The target is a GCN5-related N-acetyltransferase from Archaea.

Target sequence: MTLLKAERKDAAEISAMSCRMMHETYDGLLPGGAEETEYYCGRFATREAYEAMFDDHYVFWYIRDGDETVGFCAARVEGTMFQINKM

Starting minibinder sequence: GTLTVTFKNGSVVELEILEFIDEAFRYRVPMPPEAEDRLLRNGGMTEEEILKELAEAVIERMIEFRRERRRQ

This is the structural model for those sequences.
Amino acid sequence: MTLLKAERKDAAEISAMSCRMMHETYDGLLPGGAEETEYYCGRFATREAYEAMFDDHYVFWYIRDGDETVGFCAARVEGTMFQINKM
Amino acid sequence: GTLTVTFKNGSVVELEILEFIDEAFRYRVPMPPEAEDRLLRNGGMTEEEILKELAEAVIERMIEFRRERRRQ
């Protein structure tokens, strides 16, 4: 696996990938199904939410398995903590 | 859980992984001040380089964990 650096302009693509993965994971688990999943996507996985993270000093990477993008992660320095997000 | 990372500057650092399950399945890795000194202030690494190597180590650990589960 390799990490390919993402840019702020990629936020819409990251949002689409994040929402797709949330639907794959949660549609069968949440009581409200896909409609409930979409509620969370529209609050926490929007293009604007990821743009805000880029603006808040997060660095993003796509996770690559050969030629396939299988996910993404994000991290920043928070004093004594690094936060890494992966789906 | 714990993670031992060998950074490209040769430093070997043992870190705790704190998992926070939310909409993004986030992980937090606290960096002790003495480790920061070895990597940033005295170790010649940039913040982005440190973050990338931490991300790689966390992802590798998760892949190893999933493989171990499948074999058990």

All structures and binding outcomes described here are computed predictions, not experimental measurements.

The first candidate carries Tyr27Ala/Pro30Lys, and the modelled interaction gets stronger than that of the starting binder. Both positions lie in the binder's third strand. Ala27 keeps the backbone hydrogen bond that tyrosine makes with target Ile84, while Lys30 only brushes target Thr80 and Met81, where proline rests against Met81. Elsewhere, binder Lys52 gains a hydrogen bond to the backbone of target Leu3. Neither replacement can be credited alone, and both enter the template, the best design so far, on which each new candidate is built and against which it is judged.

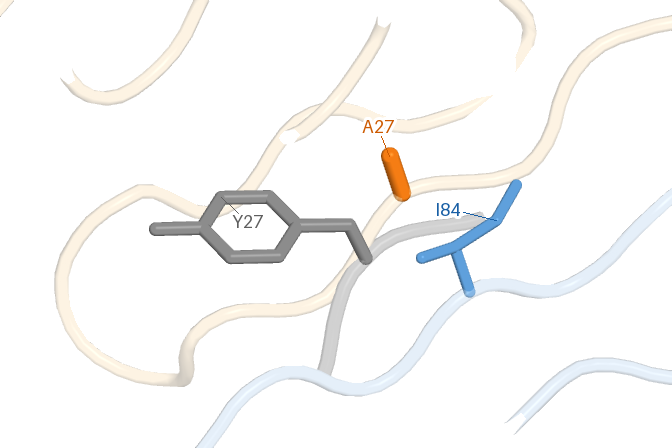
Tyr27Ala beside target Ile84, with the old side chain in gray, the new one in orange and the target in blue. Only one of the repeated predictions is pictured each time, with dashes for its possible hydrogen bonds; a bond that most other predictions lack is treated as absent in the text.

Val29Ala, in the same strand, is predicted to be deleterious. Valine forms a backbone hydrogen bond with target Phe82, whereas alanine bonds to target Thr80 instead. Beta-branched residues such as valine favor an extended backbone, so losing the branch may change how the two chains pair. The template keeps Val29.

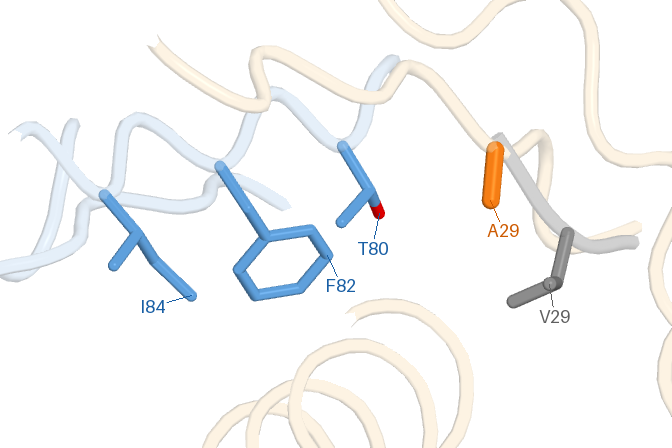
Val29Ala with target Thr80, Phe82 and Ile84.

With Ile59Trp, in the binder's second helix, the modelled interaction gets weaker. Isoleucine nestles among target Met1, Ile63 and Cys73. Tryptophan keeps Met1 and Ile63 but exchanges Cys73 for target Lys86, which suggests that its broad ring fits this nonpolar patch poorly. A new hydrogen bond from binder Arg28 to target Gln83 does not make up the difference.

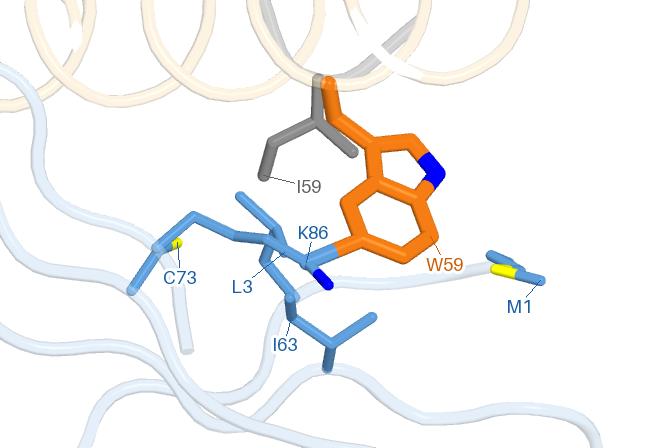
Ile59Trp with target Met1, Leu3, Ile63, Cys73 and Lys86.

Ile59Phe puts a smaller ring at the same position and weakens the modelled interaction. Phenylalanine lies against target Ile63 and Ile84, leaving Met1 and Cys73. Both aromatic replacements lose target Cys73, so the shape of isoleucine probably matters as well as its hydrophobicity. Ile59 stays.

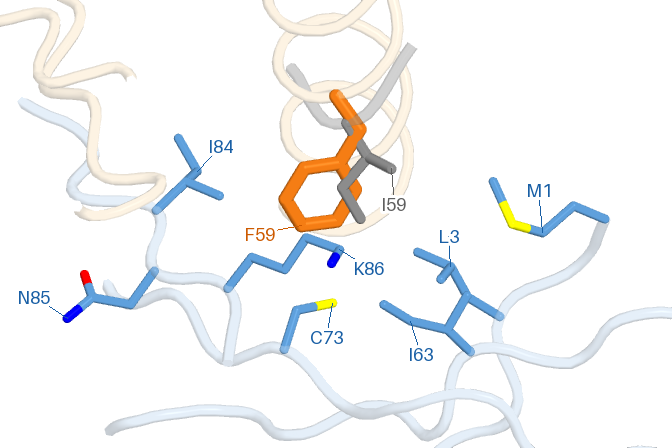
Ile59Phe among target residues including Met1, Ile63, Cys73 and Ile84.

The replacement Arg26Leu, in the third strand, is predicted to be strongly deleterious. In the template, arginine makes only glancing contact with target Gln83, Ile84 and Asn85, and leucine still grazes Ile84 and Asn85. So small a difference in contacts does not explain so large an effect.

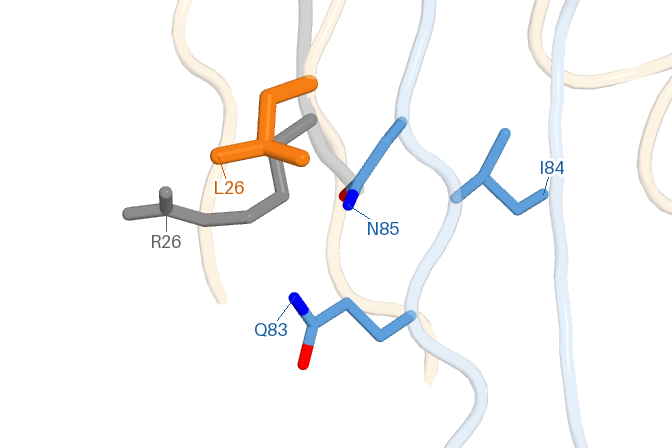
Arg26Leu with target Gln83, Ile84 and Asn85.

At the neighboring position, Phe25Lys makes the modelled interaction weaker. Phenylalanine leans on target Lys86 and shares a backbone hydrogen bond with it. Lysine loses that bond and merely skims target Thr25, Ile84 and Lys86. Repulsion between the two lysines may loosen this end of the strand.

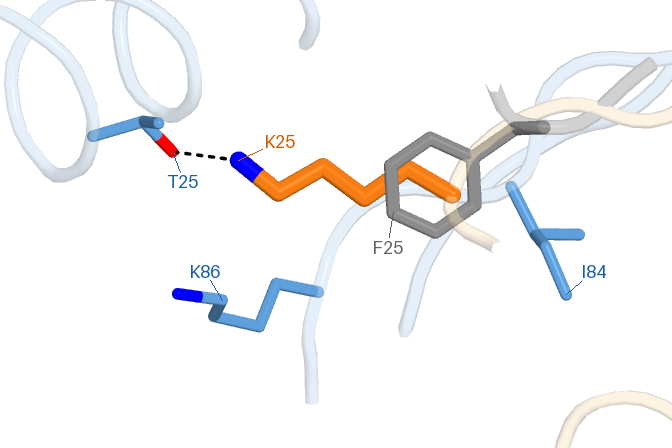
Phe25Lys with target Thr25, Ile84 and Lys86.

Leu18Lys, in the binder's second strand, is predicted to be deleterious. Either side chain contacts target Met81, so the local picture offers little explanation. Farther away, binder Lys52 loses its hydrogen bond to target Leu3 and binder Glu56 parts from target Met1, which may reflect a small shift in how the binder sits.

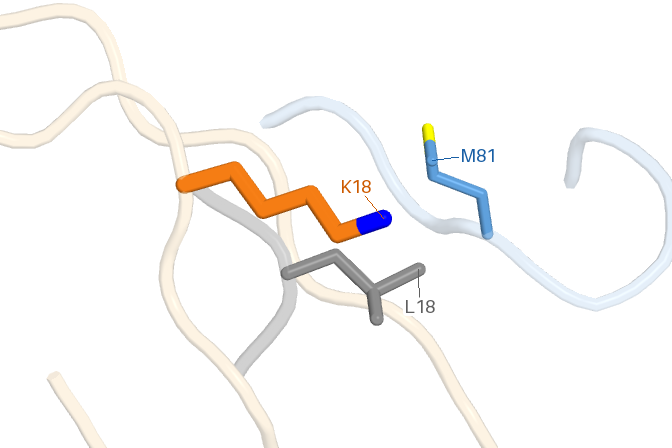
Leu18Lys beside target Met81.

With Val29Ser, the modelled interaction gets much weaker. Serine loses the backbone hydrogen bond to target Phe82 and retains only light contact with it and Thr80. New backbone bonds join binder Phe25 to target Ile84 and binder Ala27 to target Phe82, each two residues away from its partner in the template. The strand appears to slip in register, as the alanine variant also suggests, and valine may be what holds it in place.

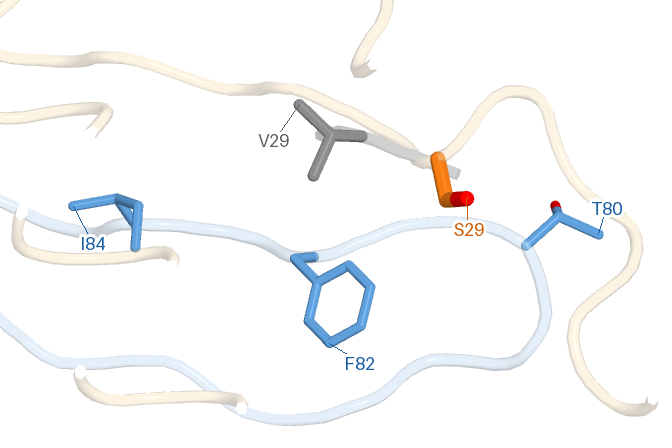
Val29Ser with target Thr80, Phe82 and Ile84.

In the second helix, Glu48Asn is predicted to be deleterious. Glutamate forms a salt bridge with target Lys5 and lies against both that residue and target Val59. The shorter, uncharged asparagine only just reaches target Val59 and Trp61. The lost charge pair and packing are the likely cost, and Glu48 is retained.

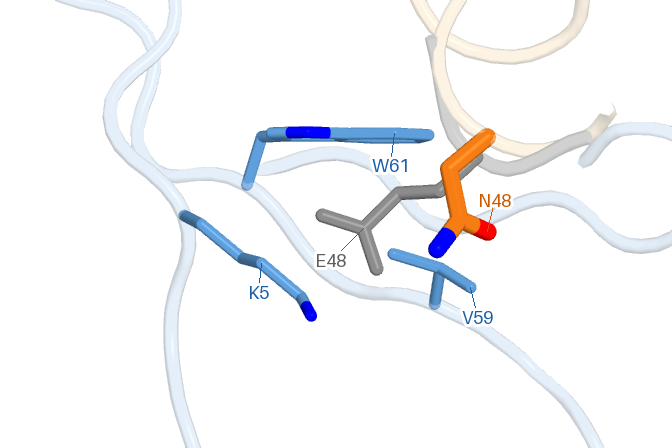
Glu48Asn with target Lys5, Val59 and Trp61.

Glu47Tyr, one residue earlier, is predicted to be neutral. Tyrosine rests on target Val77 as glutamate does, although binder Arg28 loses contact with target Met81. The charge here seems to matter less than that of binder Glu48, which has a salt-bridge partner. The template is unchanged.

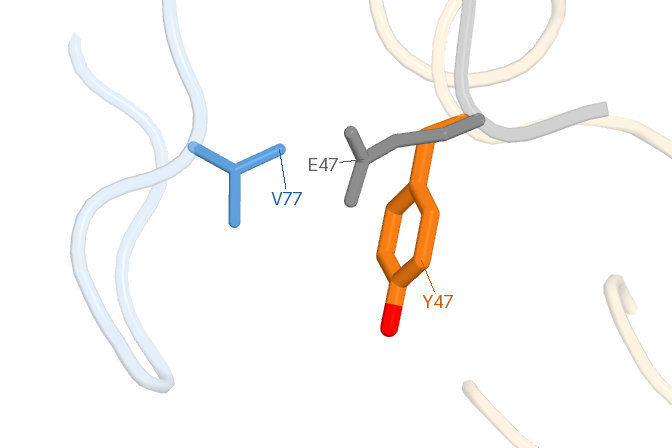
Glu47Tyr beside target Val77.

The candidate Val29Phe/Lys52Gln gives a weaker modelled interaction. Binder Phe29 lacks valine's backbone bond to target Phe82 and only grazes target Gly79 and Thr80. In the second helix, Gln52 preserves lysine's packing against target Leu3 and Trp61 but not its hydrogen bond to the Leu3 backbone. Either loss could contribute, and this candidate cannot separate them.

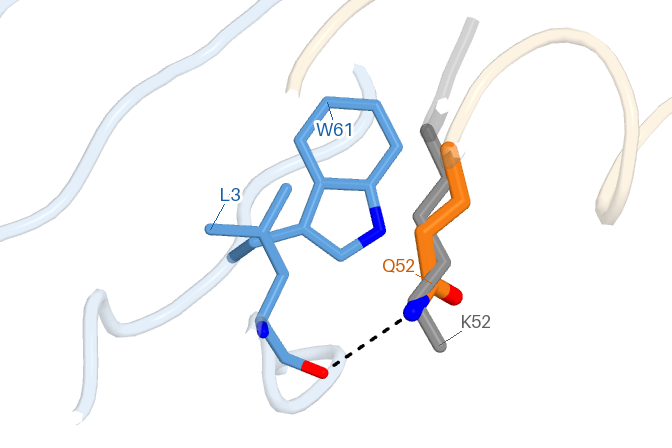
Lys52Gln with target Leu3 and Trp61.

Ile50Leu, also in the second helix, leaves the modelled interaction about the same. Isoleucine touches target Phe82, whereas leucine finds no consistent partner on the target. This contact appears dispensable, perhaps because other binder residues also cover the ring. With no predicted gain, the template keeps Ile50.

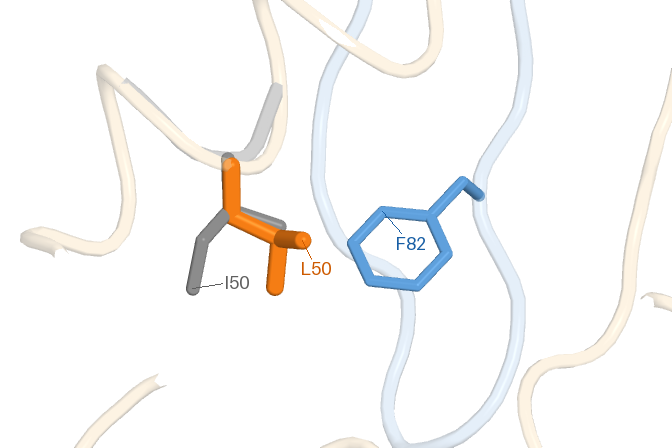
Ile50Leu beside target Phe82.

Leu51Phe/Glu60Asn changes two positions in that helix and is predicted to be strongly deleterious. In the template, Leu51 sits among target Trp61, Ala75, Arg76 and Phe82, and Glu60 meets target Met1. The candidate cannot be placed reliably on the target, so its new contacts are unknown. A rigid ring may crowd the space that leucine fills, but the effect of Glu60Asn cannot be excluded.

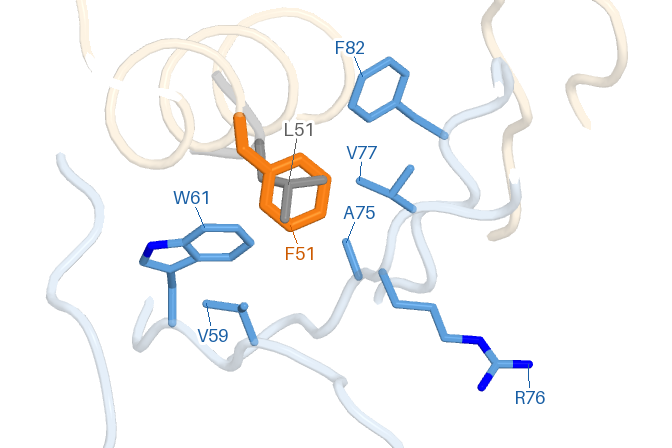
Leu51Phe among target Val59, Trp61, Ala75, Arg76, Val77 and Phe82.

Back in the third strand, Phe25Gly is predicted to be beneficial. Glycine gives up the ring's packing against target Lys86 but keeps the backbone hydrogen bond. Binder Met62 now contacts Lys86, and binder Arg66 also comes close to it despite their like charges. Together with Phe25Lys, which loses the bond, this suggests that backbone pairing matters more here than side-chain bulk. Gly25 joins the template.

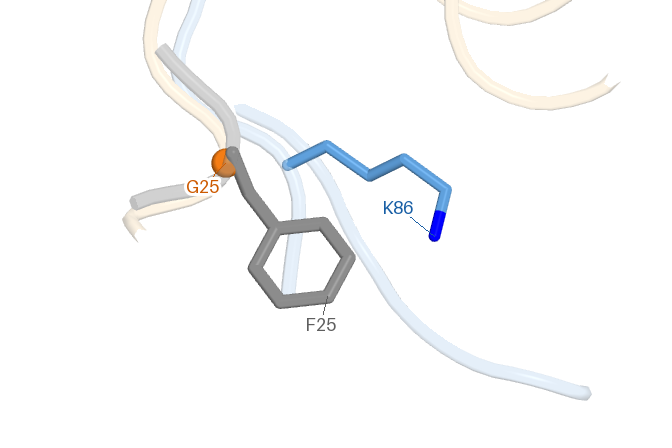
Phe25Gly beside target Lys86.

With Val29Phe/Ala55Arg, the modelled interaction gets much weaker. In the template, Val29 pairs with target Phe82, and Ala55 in the second helix lies against target Trp61. No dependable bound arrangement emerges for the candidate. A long, charged arginine may be hard to accommodate in place of alanine, but Val29Phe is never tested alone, so the loss cannot be assigned to either replacement.

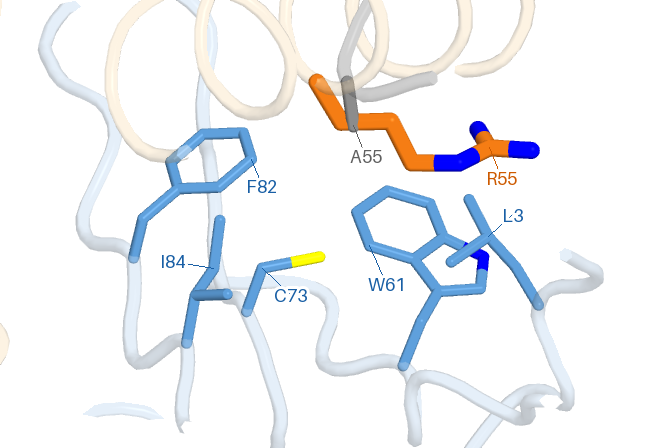
Ala55Arg among target Leu3, Trp61, Cys73, Phe82 and Ile84.

Leu54Val shortens a side chain in the second helix, and the modelled interaction gets stronger. Both residues contact target Phe82, and the differences appear elsewhere. Binder Arg28 trades a salt bridge with target Glu78 for a hydrogen bond to target Gln83, binder Lys30 and Pro33 settle against target Thr80, and binder Glu48 leaves target Val59. The smaller side chain may let the binder seat itself a little differently. Val54 is carried forward.

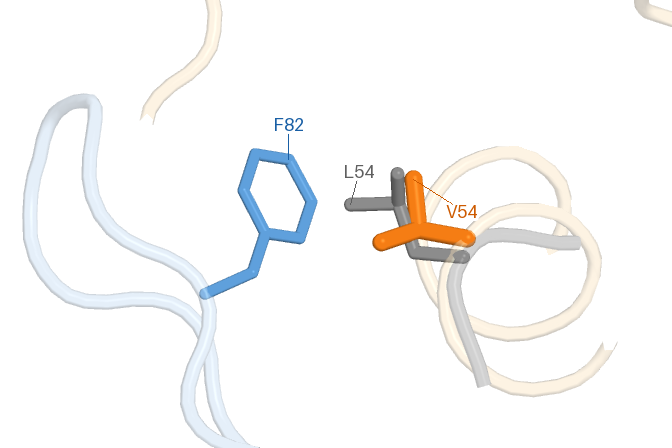
Leu54Val beside target Phe82.

Glu36Leu, in the binder's first helix, is predicted to be beneficial. Glutamate hardly reaches the target loop at Gly79 and Thr80, whereas leucine fits against Thr80. A nonpolar side chain probably suits the threonine methyl group better than a carboxylate, which is costly to remove from water. Leu36 enters the template.

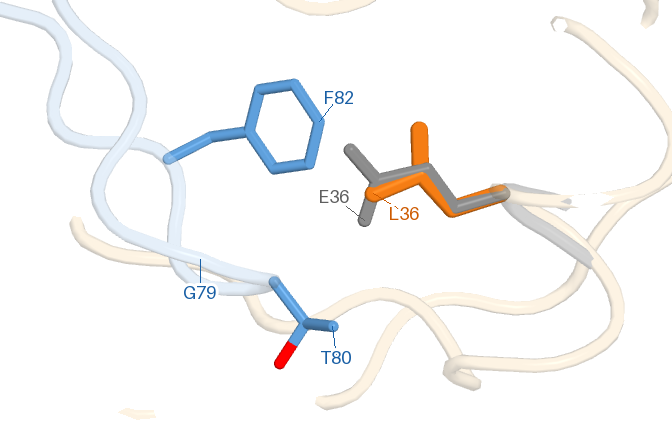
Glu36Leu with target Gly79, Thr80 and Phe82.

The best design of the series carries Phe25Gly/Tyr27Ala/Pro30Lys/Glu36Leu/Leu54Val. Its modelled interaction is much stronger than that of the starting binder, and its interface is predicted with confidence.

Final sequence: GTLTVTFKNGSVVELEILEFIDEAGRARVKMPPEALDRLLRNGGMTEEEILKEVAEAVIERMIEFRRERRRQ

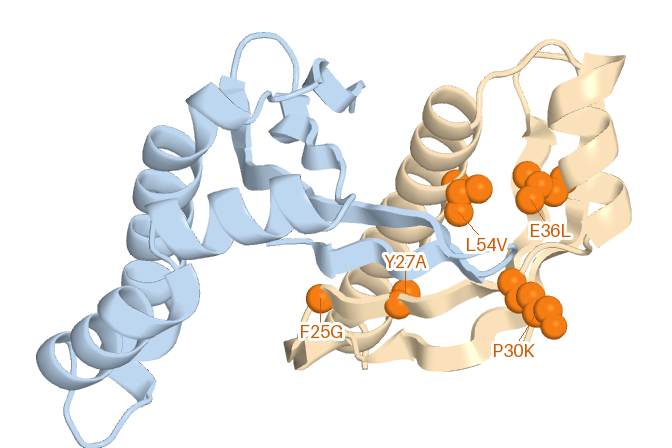
The whole final complex, with the target in pale blue, the binder in pale orange and the side chains that differ from the start as orange spheres.

The predictions favor a binder that pairs a strand with the target and lays a helix across the adjoining nonpolar surface. Binder Gly25, Ala27, Val29 and Met31 make backbone hydrogen bonds with target Lys86, Ile84, Phe82 and Thr80, respectively. Small residues suffice at binder positions 25 and 27, but position 29 favors valine, apparently to hold the register. Arginine is strongly preferred to leucine at position 26, for reasons the contacts leave unclear. Beside the target's Thr80 loop, binder position 36 favors leucine over glutamate.

Along the binder's second helix, the predictions favor aliphatic side chains of modest size: Leu51 between target Trp61 and Phe82, Val54 on target Phe82, and Ile59 against target Met1, Ile63 and Cys73. Binder Glu48 supplies a salt bridge to target Lys5, and binder Lys52 a hydrogen bond to the backbone of target Leu3. Binder positions 47 and 50 tolerate the replacements tried.

The binder residues to avoid are lysine at 18 or 25, leucine at 26, alanine or serine at 29, asparagine at 48, and tryptophan or phenylalanine at 59. Bulky residues at 29, 51 and 55 also warrant caution, as do Gln52 and Asn60, although the predictions against these come only from paired replacements.